# Fitting a nanobody to a helical face of FliT

A histidine sat at the heart of this site, flanked by leucines on a helix of the flagellar protein FliT from Piscirickettsiaceae. The binder was a nanobody of 113 residues. Every structure and binding outcome here was computed, and none was measured.

Target sequence: MTPAFLNCLHESQLLLDLAQKGDWDAFIERHSAWSHQVDNVIQSSSKDEPEGTSIRQLLNDVDEIRSLIRHRMTELESQVSSGRQQKQAVKQYLK

Starting nanobody: QVQLQESGGGLVQPGGSLRLSCAASGTTLSDYLSGWYRQAPGKERELVASISRKGRKLYAESVEGRFTISRDNVKNTLYLQMNSLKPEDTAMYYCRDVYSDSWGQGTQVTVSS

Structure prediction before any mutation:
């Protein structure tokens, strides 16, 4: 595993830990830099590549991170819908 | 406040073994990524090994198969077992709590023929 792949996997683990603990502010701050590192590593790895195990581990982390983001987006959409419903219910009690 | 205290460094012959310890207070090492880094004179600090919240371990290629990272959650302590030591492993070794971005003071490992 090259140092570049190691650094990407290391940052992936930090993002996963942050999401699992619910620290989304810190997650968002670090996600952009991680995404750039992943793109650079994948683009440059074809001929000088580490073993396929390294790239598979990275792609699995990318997939897990994407899944956590999708679940977070669904959660936030539900919170907005709930607030809209509560506002409508309060209006029914005002005459 | 987060405090990290490394120990276990020293002078050892090539092929020898050392076990580094990092006792933590003010943070829970099992909540976030933590790891060991090292810095040799004139070089940048590099990641040696890390362990995630769920126990996933990563190693630098240069130490894989020789070093083992572990964590004792009861003692809130991070370990690095270093076997088959080589002169190129000579460095100051640092413990890091990644969430708080806290570092210990370091412990010197010297592998001398």
């Amino acid at each position: 595993m090259t140092p570049a792949f190691l650094n990407c996997l290391h940052e992936s683990q930090l993002l996963l830990d942050l999401a699992q603990k619910g620290d989304w502010d810190a997650f968002i701050e670090r996600h952009s830099a991680w995404s750039h590192q992943v793109d650079n590593v994948i683009q440059s790895s074809s001929k000088d590549e580490p073993e396929g195990t390294s790239i598979r581990q990275l792609l699995n982390d990318v997939d897990e991170i994407r899944s956590l983001i999708r679940h977070r987006m669904t959660e936030l959409e539900s919170q907005v819908s709930s607030g809209r419903q509560q506002k409508q219910a309060v209006k029914q009690y005002l005459k | 406040q987060v405090q990290l205290q490394e120990s276990g460094g020293g002078l050892v012959q090539p092929g020898g073994s050392l076990r580094l310890s990092c006792a933590a207070s003010g943070t829970t090492l099992s909540d976030y990524l933590s790891g060991w880094y090292r810095q040799a004179p004139g070089k940048e600090r590099e990641l040696v090994a890390s362990i995630s919240r769920k126990g996933r371990k990563l190693y630098a290629e240069s130490v894989e198969g020789r070093f083992t990272i572990s964590r004792d959650n009861v003692k809130n302590t991070l370990y690095l077992q270093m076997n088959s030591l080589k002169p190129e492993d000579t460095a100051m070794y640092y413990c890091r709590d990644v969430y708080s971005d806290s570092w210990g003071q370091g412990t010197q490992v010297t592998v001398s023929s």

Residues are numbered sequentially along each chain, without an antibody numbering scheme. The target's histidine, H10, lay against the binder's framework, CDR1 and CDR2, with Q13, D17, Q20 and K21 following along the helix. Each step made substitutions in the parent sequence, the best design so far, and was compared with it.

## The loops along the helix

The first step was R56→K in CDR2, where the arginine had rested on the target's Q13 and formed a salt bridge with its D61. The variant was predicted to bind worse. It yielded no reliable pose, so its contacts were unknown. Lysine kept the charge, which suggested that arginine's reach or forked tip also mattered.

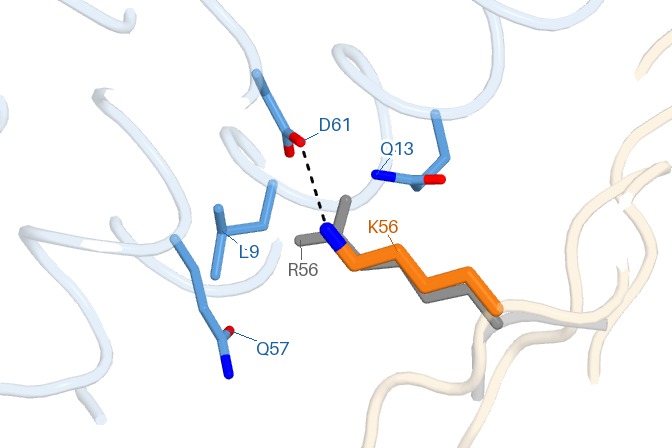
R56→K near the target's Q13 and D61, with the old side chain gray, the new one orange and target residues blue. These views use one predicted model apiece and draw its polar contacts as dashes; only those that persist from model to model count as bonds in the text.

R56→N replaced the same partner of Q13 and D61 with a short, neutral amide. The prediction: a worse binder. Again the complex could not be modelled with confidence. Asparagine plausibly lacked both the length and the charge to engage D61.

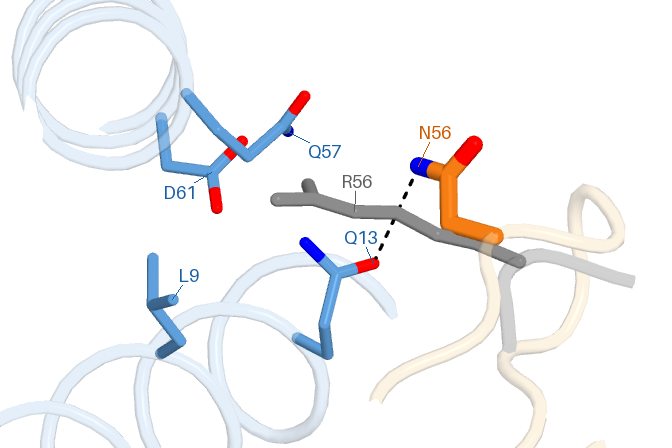
R56→N with the target's L9, Q13, Q57 and D61.

S52→R enlarged a CDR2 serine that had sat against the target's Q13. With arginine present, the binder's hold was expected to loosen. No dependable pose emerged, though a position so close to the helix may have had little room to spare.

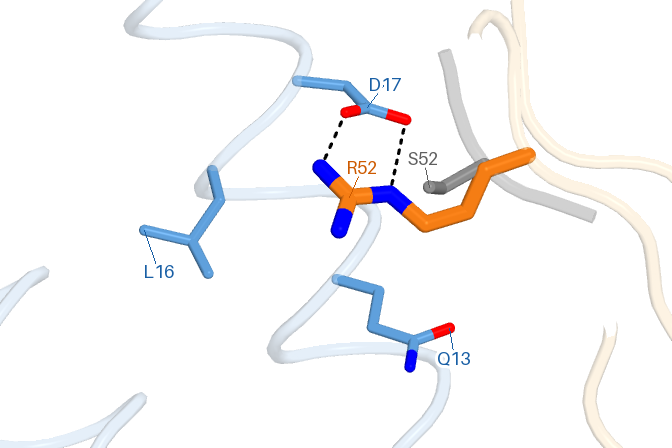
S52→R beside the target's Q13, L16 and D17.

Y32→A + R56→H changed a CDR1 tyrosine lying on the target's L18 and K21, along with the arginine bridging to D61. The modelled grip loosened, and the pose was uncertain. Losing either the ring or the salt bridge could have hurt, and this step could not separate them.

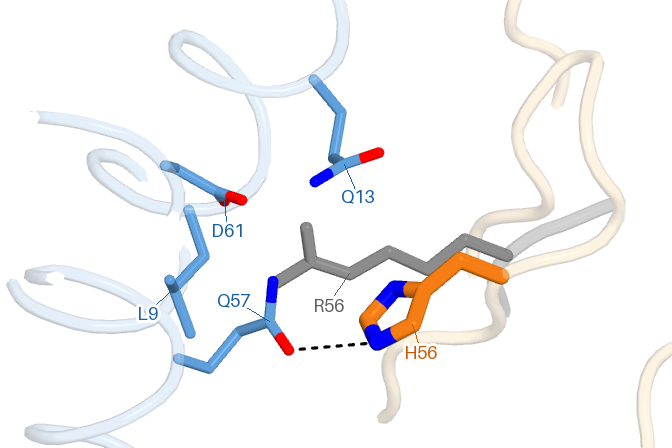
R56→H with the target's L9, Q13, Q57 and D61.

R53→Y altered a CDR2 residue that had touched the target's D17 and K21 and hydrogen-bonded to Q20, with a backbone hydrogen bond to D17 as well. The model said it weakened the interface. No trustworthy placement was found; perhaps a rigid ring fitted this polar stretch poorly.

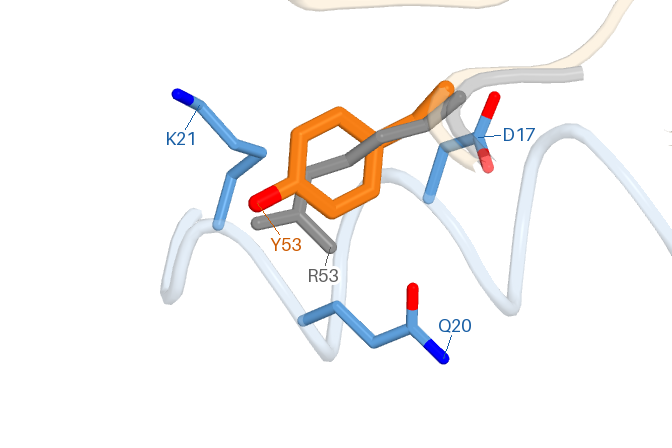
R53→Y facing the target's D17, Q20 and K21.

Y99→E replaced a CDR3 tyrosine that had leaned on the target's L18 and D23 and hydrogen-bonded to the latter. This variant was computed to bind worse, with no convincing pose. A negative charge near D23 was a likely liability. The starting sequence remained the parent.

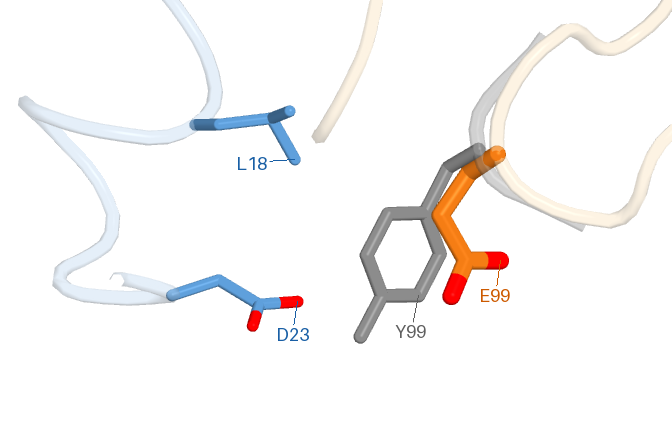
Y99→E near the target's L18 and D23.

## The CDR2 tip and the target's Q20

K54→R changed a lysine that had only grazed the target's Q20. The forecast: a better binder, which became the parent sequence. The arginine settled against Q20 and formed a salt bridge with the target's E64, while the binder's R53 also closed onto Q20. Its longer reach probably brought the charge within range.

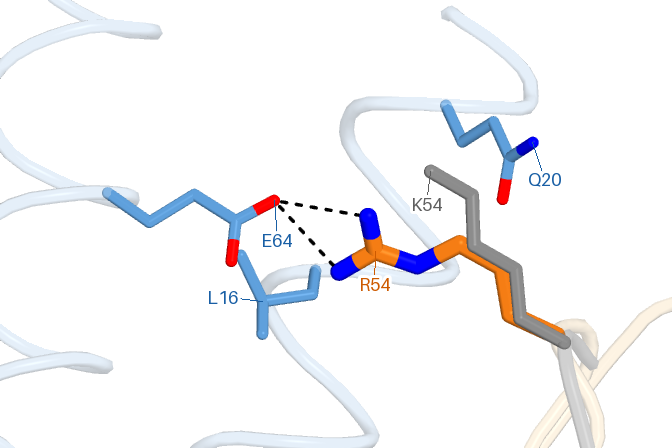
K54→R with the target's L16, Q20 and E64.

R54→E reversed the charge of that partner of Q20 and E64. With glutamate in place, the predicted hold slackened. It hardly met Q20, and the binder's R53 lost its hydrogen bond and packing there too. Repulsion from E64 may have pushed the loop away.

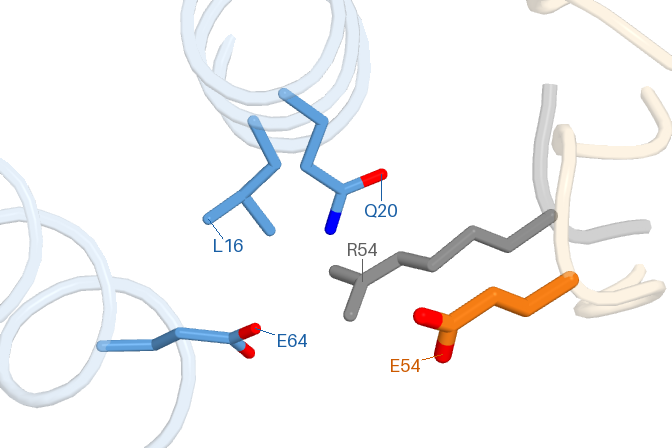
R54→E with the target's L16, Q20 and E64.

R54→W traded the same Q20 and E64 contacts for a large aromatic side chain. The computed grip loosened sharply, and no credible pose remained. Tryptophan could not form the salt bridge and was possibly too bulky, so R54 stayed.

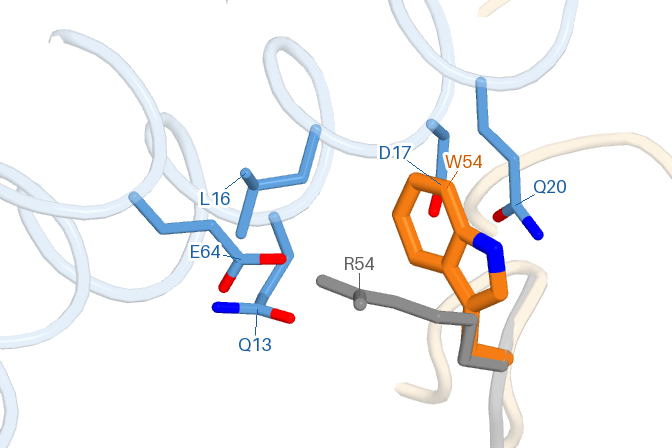
R54→W, laid onto the earlier design's pose, near the target's L16, Q20 and E64.

## Around the target's L14 and K21

V98→T modified a CDR3 valine that, in the current parent, only brushed the target's H10, L14 and R30. The model said it strengthened the interface, and it was carried forward. Threonine sat more firmly on L14. Its hydroxyl may have suited these partly polar surroundings, although no new hydrogen bond appeared to explain the gain.

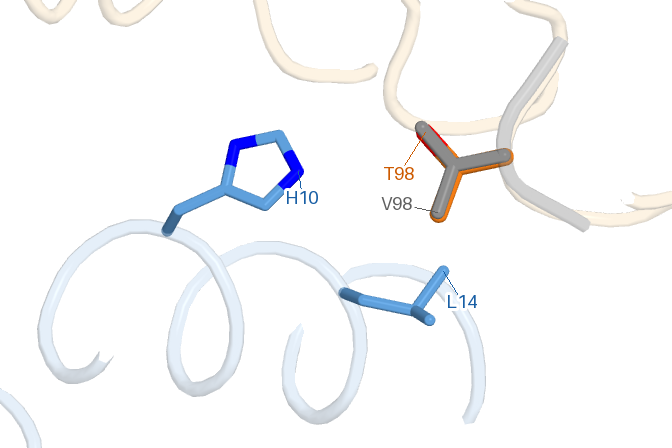
V98→T beside the target's H10 and L14.

D31→Q neutralized a CDR1 aspartate that had lain against the target's K21 in a salt bridge. The variant was predicted to bind less well. Glutamine still touched K21, but the salt bridge vanished and the binder's Y32 lost contact with the target's D17. The charge pair seemed to help seat the loop.

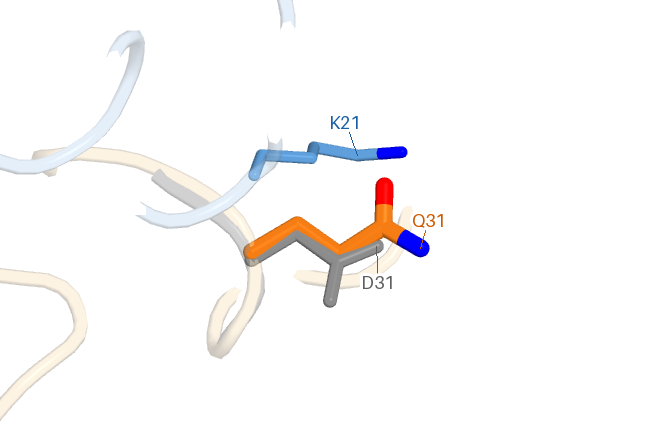
D31→Q facing the target's K21.

## CDR2 over the target's D17

R53→G removed a side chain that had contacted the target's D17, Q20 and K21, hydrogen-bonding to Q20 but also placing its positive charge near K21. The computed result: a better binder, and the new parent sequence. Glycine kept the backbone hydrogen bond to D17, while the binder's R54 gained its own and reached the target's L16. Relief of repulsion may have helped, but neutral tyrosine had fared worse in an earlier parent, so small size or backbone freedom probably counted too.

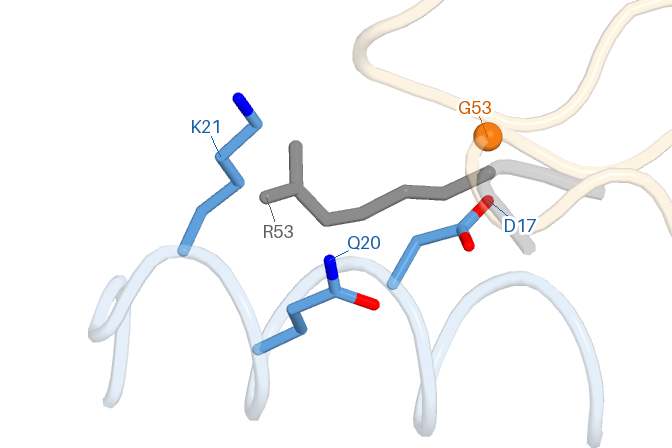
R53→G with the target's D17, Q20 and K21.

R54→Y replaced an arginine that now rested on the target's L16 and Q20 and made a backbone hydrogen bond to D17. Given tyrosine, the hold was expected to loosen greatly. The ring touched L16, D17 and Q20, and the binder's S50 gained a hydrogen bond to the target's Q13, but the backbone bond at 54 disappeared. The contacts hardly explained so large a drop, though tryptophan had also suggested that rings fitted badly here.

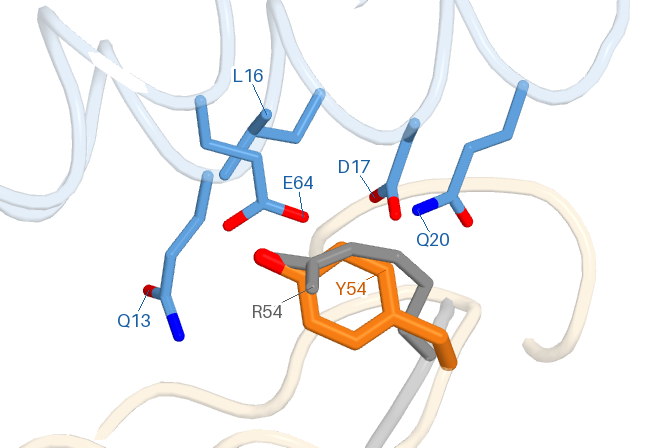
R54→Y among the target's Q13, L16, D17, Q20 and E64.

R54→V put a short, branched side chain at that same contact with L16, D17 and Q20. The modelled grip weakened. Valine only skimmed D17 and Q20, and was probably too short to stand in for arginine, which was retained.

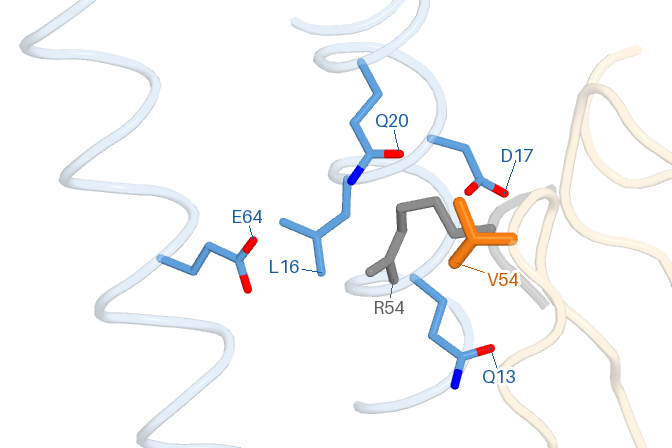
R54→V among the target's Q13, L16, D17, Q20 and E64.

## The histidine's surroundings and the rim

L33→I + Y99→I changed CDR1 and CDR3 together. The leucine had covered the target's H10, Q13 and L14, with a backbone hydrogen bond to D17. The tyrosine had touched L18, hydrogen-bonded to D23 and made a backbone hydrogen bond to R30. The model said the pair strengthened the interface, and both entered the parent sequence.

I33 preserved the leucine's contacts, while I99 kept only the bond to R30. The binder's T98 replaced its Y37 as a hydrogen-bond partner of H10, and R56 gained a hydrogen bond to the target's Q57. A subtle reseating may have been responsible, but neither substitution could be credited alone.

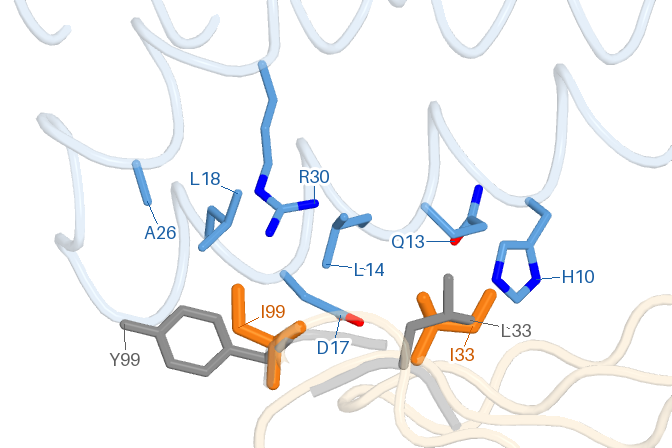
L33→I + Y99→I with the target's H10, Q13, L14, D17, L18, A26 and R30.

Y59→F removed the hydroxyl from a CDR2 tyrosine at the fringe of the target's L6. The variant was predicted to bind about equally, and the parent was kept. Phenylalanine was just as marginal a contact, suggesting that the hydroxyl contributed little.

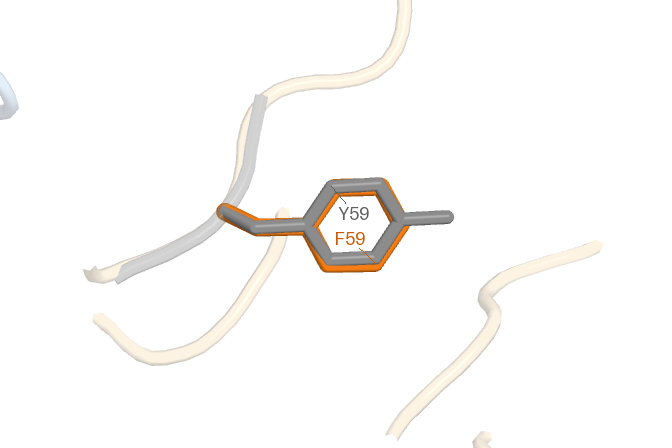
Y59→F, with no target residue close enough to be drawn.

## What this face of FliT wants

The best design carried L33→I + R53→G + K54→R + V98→T + Y99→I. It was predicted to bind far better than the start, with a confidently modelled interface.

Final nanobody: QVQLQESGGGLVQPGGSLRLSCAASGTTLSDYISGWYRQAPGKERELVASISGRGRKLYAESVEGRFTISRDNVKNTLYLQMNSLKPEDTAMYYCRDTISDSWGQGTQVTVSS

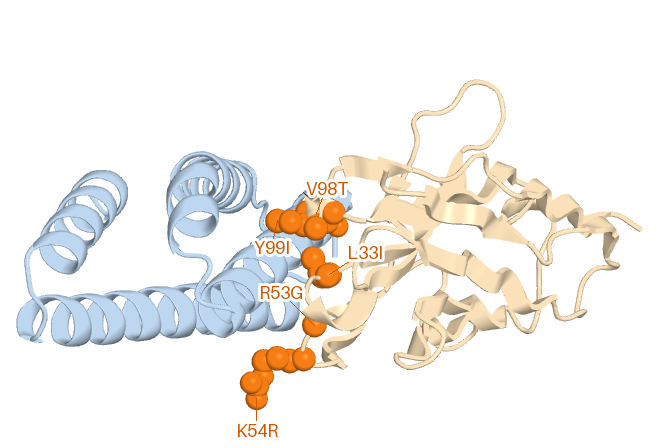
The whole final complex, with the target pale blue, the binder pale orange and side chains that differ from the start as orange spheres.

The predictions favored surrounding the target's H10 with the binder's aliphatic I33, L47 and L58, plus hydroxyls from S50 and T98. Nearby, Y32 covered the target's L14 and L18, and the backbone at 33 and 53 bonded to D17. Several of these positions were never varied alone, so their support came from the modelled contacts.

Toward the edges, the predictions favored an acid at binder position 31 for the target's K21, and arginine at 56 for Q57 and D61. They preferred glycine at 53 and arginine at 54, against Q20, although the latter's salt bridge to E64 did not persist in the final model. They disfavored acids at 54 and 99, arginine in place of the small S52, shorter side chains at 54 and 56, and aromatic rings at 53 and especially 54.